The surface that the binder covered on its target, a DUF5085 family protein from Lacticaseibacillus, ran from the face of a helix across a hydrophobic patch of loops and strands to an exposed strand edge, with charged residues around the rim. The binder was an 84-residue minibinder with three helices and a C-terminal loop. All structures here were computed, and every verdict on binding came from a prediction rather than a measurement.

Target sequence: MIPIGKEQALHYRNVVSRYYQSDLAGLVDCFNEAMATVSAKYTPAGGFFYAIISDIRKTDHMLAQVFIPIVEDAAPDLPEEYRFQSYFQMLDLIAARALGKTKADFQAPLGALINYCADESLTPVTPPFFRTVVLDGKPYTDIYFGVVPDGYGKDMMVPLHSTDE

Starting binder: SVKEELEELLEKIEELPDEVSKKFLKGAVTILLFYEDDDDDDDDDDDEKIEKLLKSLKKQYEYAKKAEEEGKGGKPFNPFFFNN

Computed backbone of the complex, before any changes:
Amino acid sequence: MIPIGKEQALHYRNVVSRYYQSDLAGLVDCFNEAMATVSAKYTPAGGFFYAIISDIRKTDHMLAQVFIPIVEDAAPDLPEEYRFQSYFQMLDLIAARALGKTKADFQAPLGALINYCADESLTPVTPPFFRTVVLDGKPYTDIYFGVVPDGYGKDMMVPLHSTDE
Amino acid sequence: SVKEELEELLEKIEELPDEVSKKFLKGAVTILLFYEDDDDDDDDDDDEKIEKLLKSLKKQYEYAKKAEEEGKGGKPFNPFFFNN
């Protein structure tokens, strides 16, 4: 029922990020704080996103990482909580769209993604990543995670960032 | 139970020294735990699907652990790119 995006990617240059501890409802405030801090010195390039690193069942105390792509090639004038990466690239993602940003809104799309993994013999291997998409003035949340075919990486001497070909 | 096995795997992942592997594999396990807790449909079929995914994820954990034991600490299972 819910459409699954296949072979999706999160690909950005010059990404700043930081961690936050917050409840799920407070993540919007965390993002707004980070955006204000970053935009005071640097130029956001759009396409911001976040990951929930902690147990997403426990919405009252979450660890999240917020990512803000910028135009500049370095960000030395940010507080020590911030990290700069010249590249952020995740390939081979699957994605599903949530109608909002609450835990209840995430249940159906995450379930669809997991069912897809089981049906296609794919293994989730990353935390969930979230990106807000505004279509016709309405906000949606695209939920991504990375998958590999069963048995991928059996020879751990091969770079895992490569395509399966 | 499947939930108990997922919790046990999560504890093993916490022992990995590489922060990227730990972060990523913990994330994957918690997605499965979220699905398992929210499963109120067909219990037998859903348990079978999660057991399949759990077995595959255990393999990914073992591959990451083997890579670290072979003396390349910090170069674990990483299906994705991050630049320093």
């Amino acid at each position: 029922m819910i459409p699954i995006g296949k072979e999706q990617a999160l690909h950005y240059r010059n990404v700043v990020s930081r961690y936050y501890q917050s409840d799920l409802a407070g993540l919007v405030d965390c993002f707004n704080e980070a955006m204000a801090t970053v935009s005071a010195k640097y130029t956001p390039a759009g396409g911001f996103f976040y990951a929930i690193i902690s147990d997403i069942r426990k919405t009252d105390h979450m660890l999240a990482q917020v990512f803000i792509p910028i135009v500049e090639d370095a960000a030395p004038d940010l507080p020590e909580e911030y990290r700069f990466q010249s590249y952020f690239q995740m390939l081979d993602l699957i994605a599903a769209r949530a109608l909002g940003k609450t835990k209840a809104d995430f249940q159906a799309p995450l379930g669809a993604l997991i069912n897809y993994c089981a049906d296609e013999s794919l293994t989730p291997v990353t935390p969930p990543f979230f990106r807000t998409v505004v279509l016709d003035g309405k906000p949606y949340t695209d939920i991504y995670f990375g998958v590999v075919p069963d048995g991928y990486g059996k020879d751990m001497m091969v770079p895992l960032h490569s395509t399966d070909e | 139970s499947v939930k108990e096995e997922l919790e046990e795997l999560l504890e093993k992942i916490e022992e990995l020294p590489d922060e990227v592997s730990k972060k990523f594999l913990k994330g994957a396990v918690t997605i499965l735990l979220f699905y398992e807790d929210d499963d109120d449909d067909d219990d037998d079929d859903d348990d079978e699907k999660i057991e399949k995914l759990l077995k595959s994820l255990k393999k990914q954990y073992e591959y990451a652990k083997k890579a670290e034991e072979e003396g390349k600490g910090g170069k674990p299972f990483n299906p994705f790119f991050f630049n320093n």

In the starting model, binder helix 2 set I31 against target I114, P127, P128 and F145, while helix 3 followed target C117, A118 and T123. In the binder's terminal loop, F81 paired its backbone with target Q89. Each mutant was built from and compared with the best design so far, called the template. Below, residues belong to the binder unless marked as the target's.

The predicted effect of K49->F/F81->Y/F82->P on binding, judged against the template, was a large reduction. K49 had rested on target A118 and F82 on target F88. The mutant could not be placed reliably, so its contacts were unknown. Proline lacks a backbone NH and may have disturbed the neighbouring strand pairing.

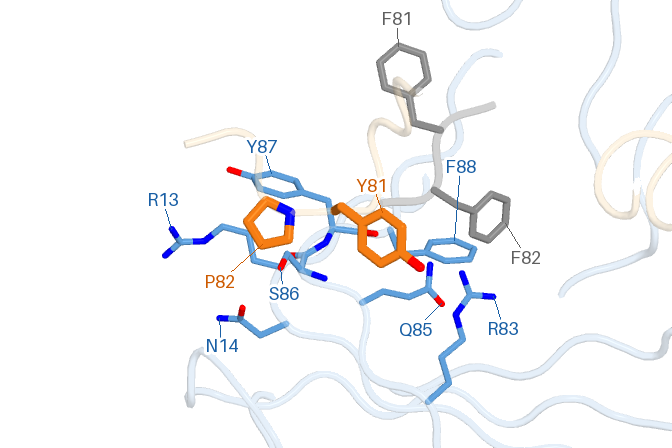
F81->Y/F82->P laid onto the earlier pose near target Y87 and F88, with old side chains gray, new ones orange and target residues blue. Only one of the repeated predictions is pictured each time, with dashes for its possible hydrogen bonds; the text counts only contacts that most of the models share.

The computed effect of K52->R/F81->M was neutral, and the template was kept. R52 gave up lysine's hydrogen bonds to target A118 and S121, and M81 lost the pairing with target Q89. The contacts did not explain why these losses cost so little.

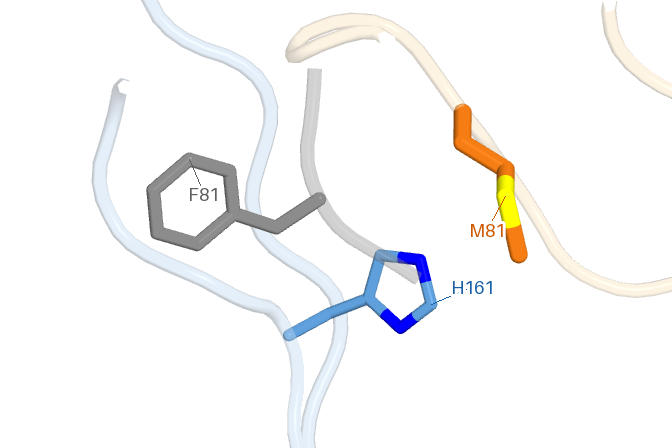
F81->M near target H161, with the old binder laid onto the new pose.

L53->N/N78->F/N84->M was predicted to be a major setback. Of the original residues, only L53 had held steady contacts, with target C117 and A118. No dependable pose emerged, but a polar amide plausibly suited that nonpolar spot poorly.

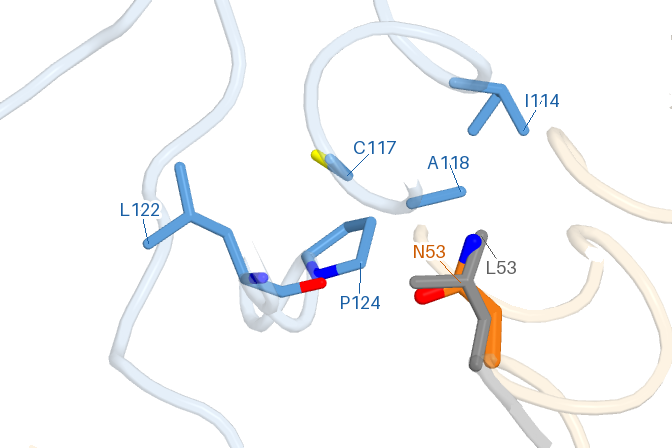
L53->N beside target I114, C117, A118 and P124.

According to the prediction, K49->E/L53->V/N83->I made the binder much worse at holding the target. K49 and L53 had met the target helix at A118, and N83 had touched target Y87. With the mutant's placement uncertain, one could only suspect that valine reached too short or that glutamate repelled target D119.

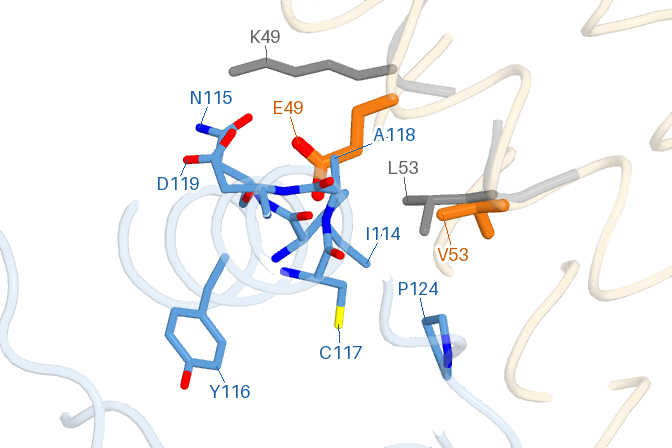
L53->V/K49->E laid onto the earlier pose near target C117, A118 and D119.

Judged against the template, I31->E/L53->N/A67->M brought a steep reduction in predicted binding. The model found no convincing arrangement. A67 had made no steady contact, but I31 had occupied the hydrophobic patch, where stripping water from a carboxylate would probably be costly. The second polar substitution, at 53, may have added to that cost.

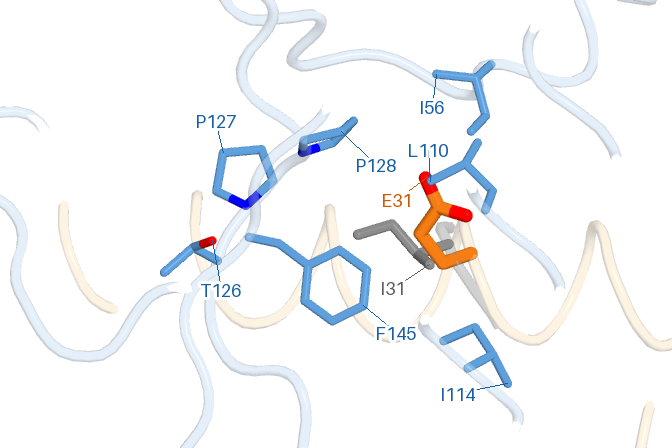
I31->E laid onto the earlier pose among target I114, P128 and F145.

The modelled effect of E7->A/L32->M/F80->L was strongly detrimental. E7 had formed a salt bridge with target R57, L32 had touched target I114, and F80 had nestled among target M90, L91, L93 and V125. Alanine cannot form that bridge, and leucine may have underfilled the ring's site, although the new pose was too uncertain to tell.

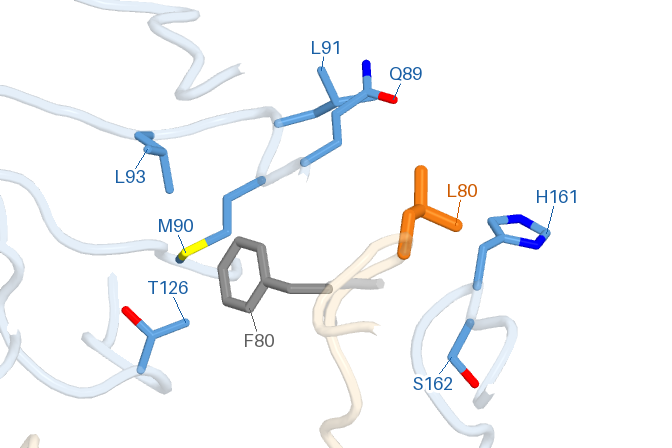
F80->L near target M90, L91, L93 and T126.

F34->L/L53->I/F80->Y was likely a severe setback, by the calculation. F34 had lain against target K103, Q107 and L110, and the other two residues had also filled packing sites. The mutant had no trustworthy pose. Since all three substitutions were conservative, exact shape may have mattered at one or more of these sites.

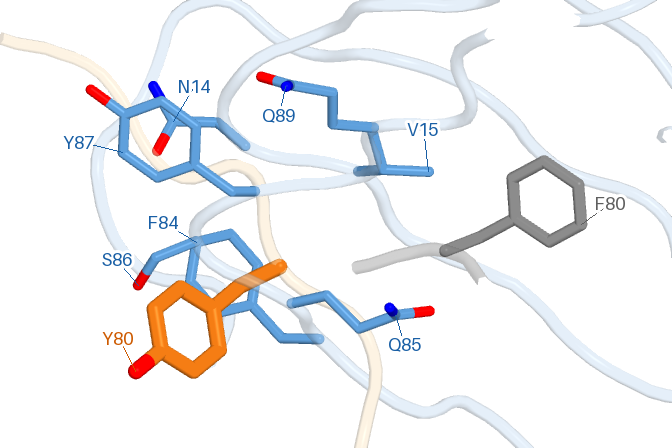
F80->Y laid onto the earlier pose, with target Q85, Y87 and Q89.

According to the prediction, I31->L/P76->L/P79->K made the binder better at holding the target. L31 kept isoleucine's packing against target P128 and F145. Where P76 had made no steady contact, L76 met target G153 and M156 and formed a backbone hydrogen bond to target Y152. P79 had only grazed the surface, whereas K79 paired its backbone with target L91 and formed a salt bridge with target D92.

Replacing proline frees a backbone NH, which may have let the loop extend its pairing along the strand edge, though no substitution was tested alone. Despite the loss of hydrogen bonds at A28 and S56, this mutant became the template.

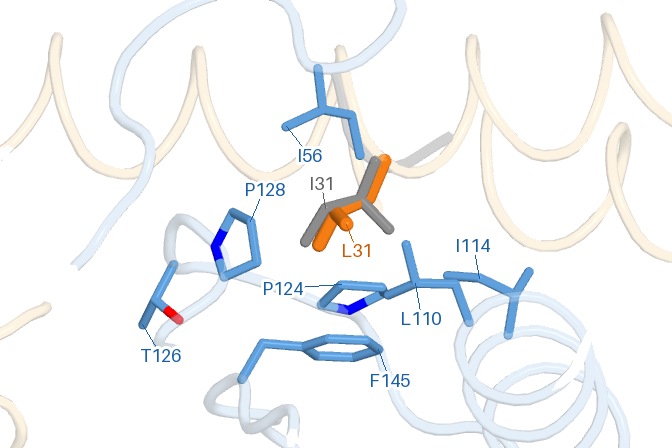
I31->L among target I114, P124, P128 and F145.

Against this new template, the effect of L53->E/L57->K/L76->F was a large reduction in computed binding. The three leucines had covered target A118, T123 and M156, respectively, and their replacements could not be located with confidence. Putting two charges on the packing face of helix 3 was a plausible cause.

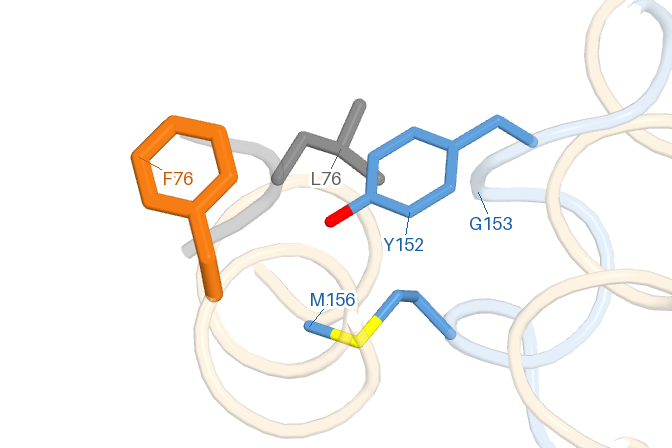
L76->F laid onto the earlier pose near target Y152, G153 and M156.

The predicted effect of A28->F/L33->Y/F34->Y was highly detrimental. F28 kept target P124 but exchanged target V125 for F145, and Y33 shifted from target R57 to I56. Y34 left the target helix at K103, Q107 and L110 to hydrogen-bond with target S54, while Y35 lost its bond to target N115. The added bulk seemed to have reseated helix 2, so the new contacts came at the price of old ones.

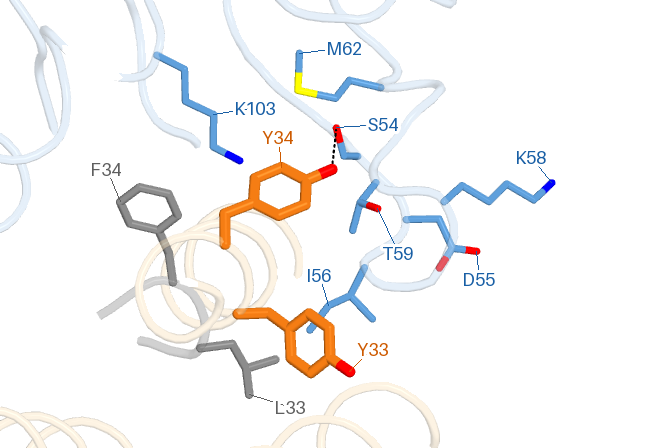
F34->Y/L33->Y near target S54, I56, T59 and M62.

L33->Y/Y63->D/E70->G was modelled as a large setback. Y63 had spread over the target loop from G151 to K154, but D63 reached only target G153. G70 lost a faint contact with target M157, and Y33 again moved to target I56. Both the missing ring at 63 and the recurring tyrosine at 33 were reasonable suspects.

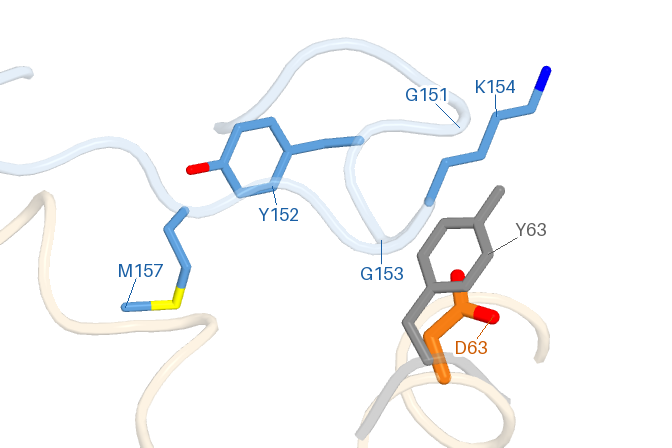
Y63->D beside target G151, Y152, G153 and K154.

In the prediction, A28->G/L32->Y left the binder far less able to hold the target. A28 had fitted against target P124 and V125, whereas glycine made only glancing contact. Y32 packed more fully than leucine against target I114 and P124, but K23 lost its hydrogen bond to target Y19. Glycine may also have loosened the helix. Together with the earlier phenylalanine, this hinted that alanine was about the size the site could accept.

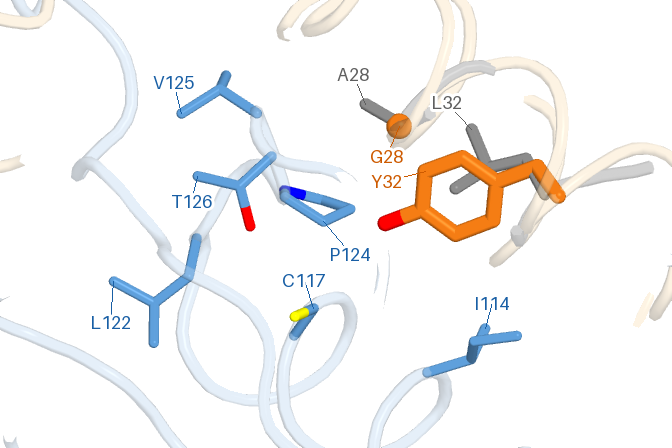
L32->Y/A28->G near target I114, P124, V125 and T126.

The effect of F24->H/N83->D on predicted binding, judged against the template, was an improvement. N83 had merely brushed target Q85, whereas D83 hydrogen-bonded to target Y19 and formed a salt bridge with target R83. H24 touched target T126 and P127 more lightly than phenylalanine had. Elsewhere, A28 regained its backbone bond to target T126, and E7 its salt bridge with target R57.

A carboxylate suits a site offering both an arginine and a tyrosine hydroxyl, but the smaller ring at 24 might also have helped helix 2 settle. Both substitutions were carried into the template.

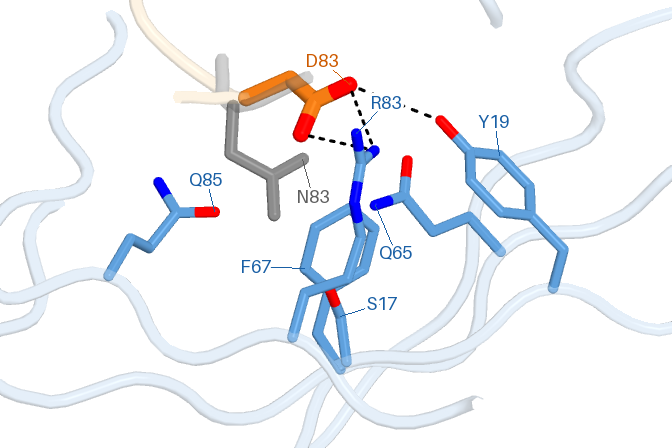
N83->D near target Y19, R83 and Q85.

The computed effect of K75->E/F81->G/F82->W was neutral, leaving the template unchanged. E75 had less contact with target M156 than lysine had. G81 lost the ring's packing against target Y87 but kept the backbone pairing with target Q89. W82 occupied phenylalanine's site among target F88, M90, P127 and F129, adding a backbone bond to target Q85.

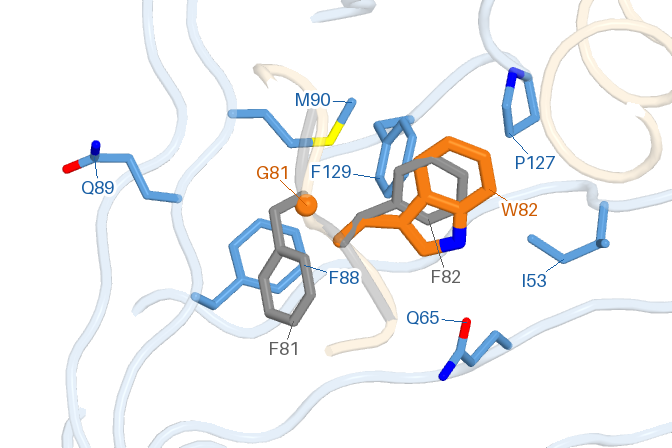
F82->W/F81->G among target F88, Q89, M90 and F129.

F81->G/F82->W alone was a predicted setback. W82 kept the old packing and also reached target I53, while G81 again gave up target Y87. That loss, or glycine's flexibility, may have outweighed the larger ring. The contacts did not show why the pair had fared better alongside K75->E.

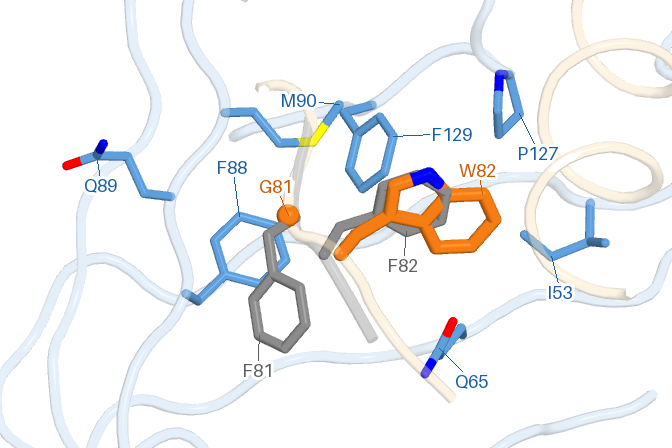
F82->W/F81->G near target I53, F88, P127 and F129.

According to the model, K26->V/K75->E/F81->Y made the binder worse at holding the target. V26, like lysine, only skimmed target I53. E75 still met target M156, and Y81 preserved the contacts with target Y87 and Q89. Such similar contacts left the decline unexplained.

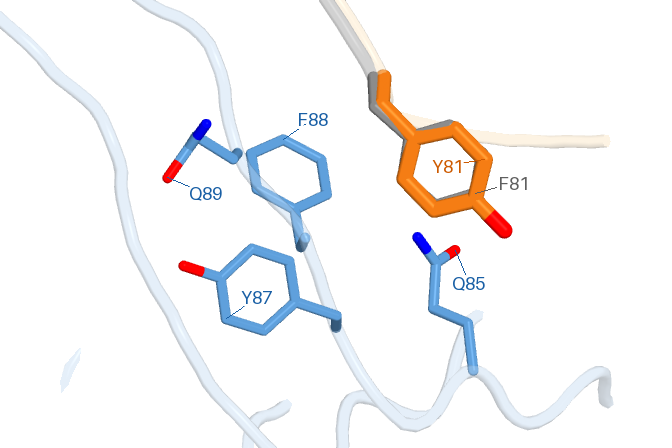
F81->Y beside target Q85, Y87 and Q89.

Judged against the template, A67->L/F81->G/F82->W was neutral for predicted binding and was not adopted. Unlike alanine, L67 reached target M156 and M157. G81 traded target Y87 for a backbone bond to target Q85, and W82 added target I53, F67 and a hydrogen bond to target Q65. Because the pair alone had fared worse, L67 appeared to compensate, perhaps by packing against the methionines.

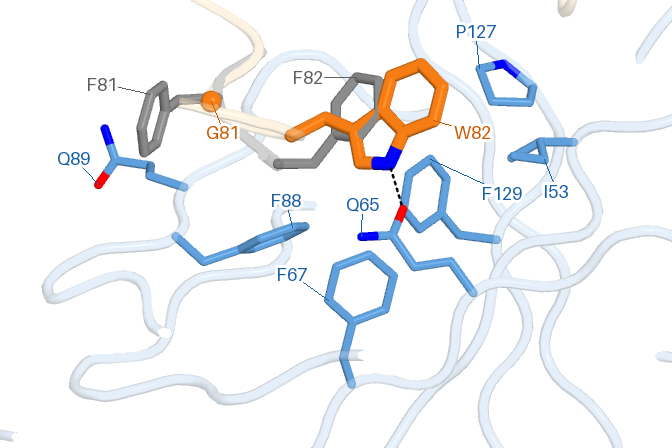
F82->W/F81->G near target I53, Q65, F67 and F88.

The modelled effect of E15->K/S56->Q was neutral. Position 15 made no steady contact with either side chain. Q56 kept serine's hydrogen bond to target T123 and added one to the backbone of target L122, while K59 gained a salt bridge with target D150. Such polar bonds compete with water, which may be why they brought no clear gain.

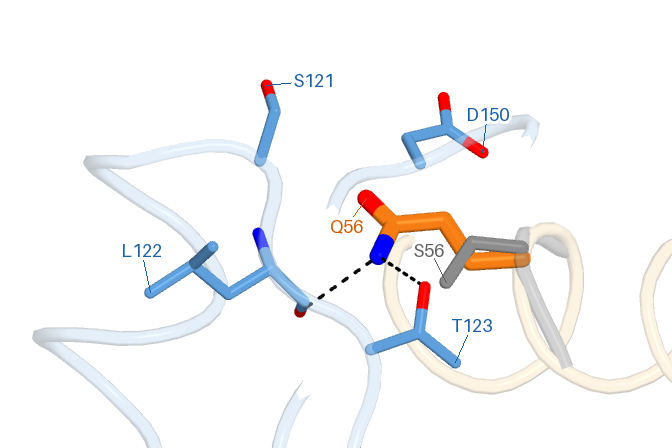
S56->Q beside target L122, T123 and D150.

The best design therefore carried F24->H/I31->L/P76->L/P79->K/N83->D. It was predicted to bind far better than the start, with a confidently modelled interface.

Final binder: SVKEELEELLEKIEELPDEVSKKHLKGAVTLLLFYEDDDDDDDDDDDEKIEKLLKSLKKQYEYAKKAEEEGKGGKLFNKFFFDN

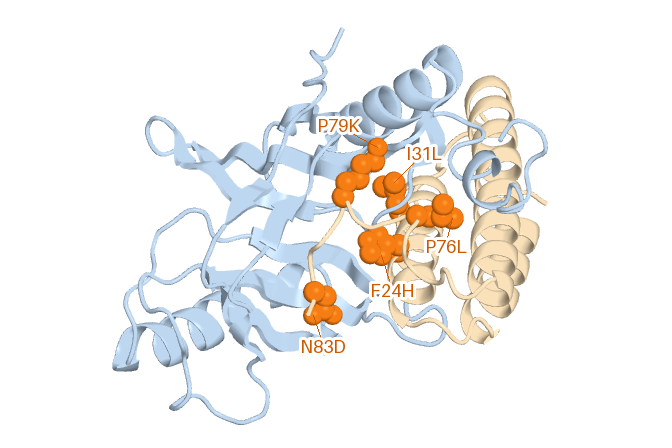
The whole final complex, with the target pale blue, the binder pale orange and side chains that differ from the start as orange spheres.

Since substitutions came in groups, the preferences of single positions remained inferences. On the helices, the predictions favored closely fitted nonpolar side chains: alanine at 28 beside target V125, leucine at 31 against target P128 and F145, and leucine at 53 against target C117 and A118. They also favored keeping the rings of F34 and Y35 on the target helix, and that of Y63 on the target loop around G153.

In the terminal loop, they favored leucine at 76 against target M156, a backbone able to pair with target L91 and Q89, and phenylalanines at 80 to 82. At the rim they favored complementary charges, with lysine at 79 facing target D92 and aspartate at 83 facing target R83. The changes to avoid, by these predictions, were polar or charged residues in the hydrophobic sites, any of the tested replacements for L53, added bulk along helix 2, glycine at 28 and proline in the pairing segment.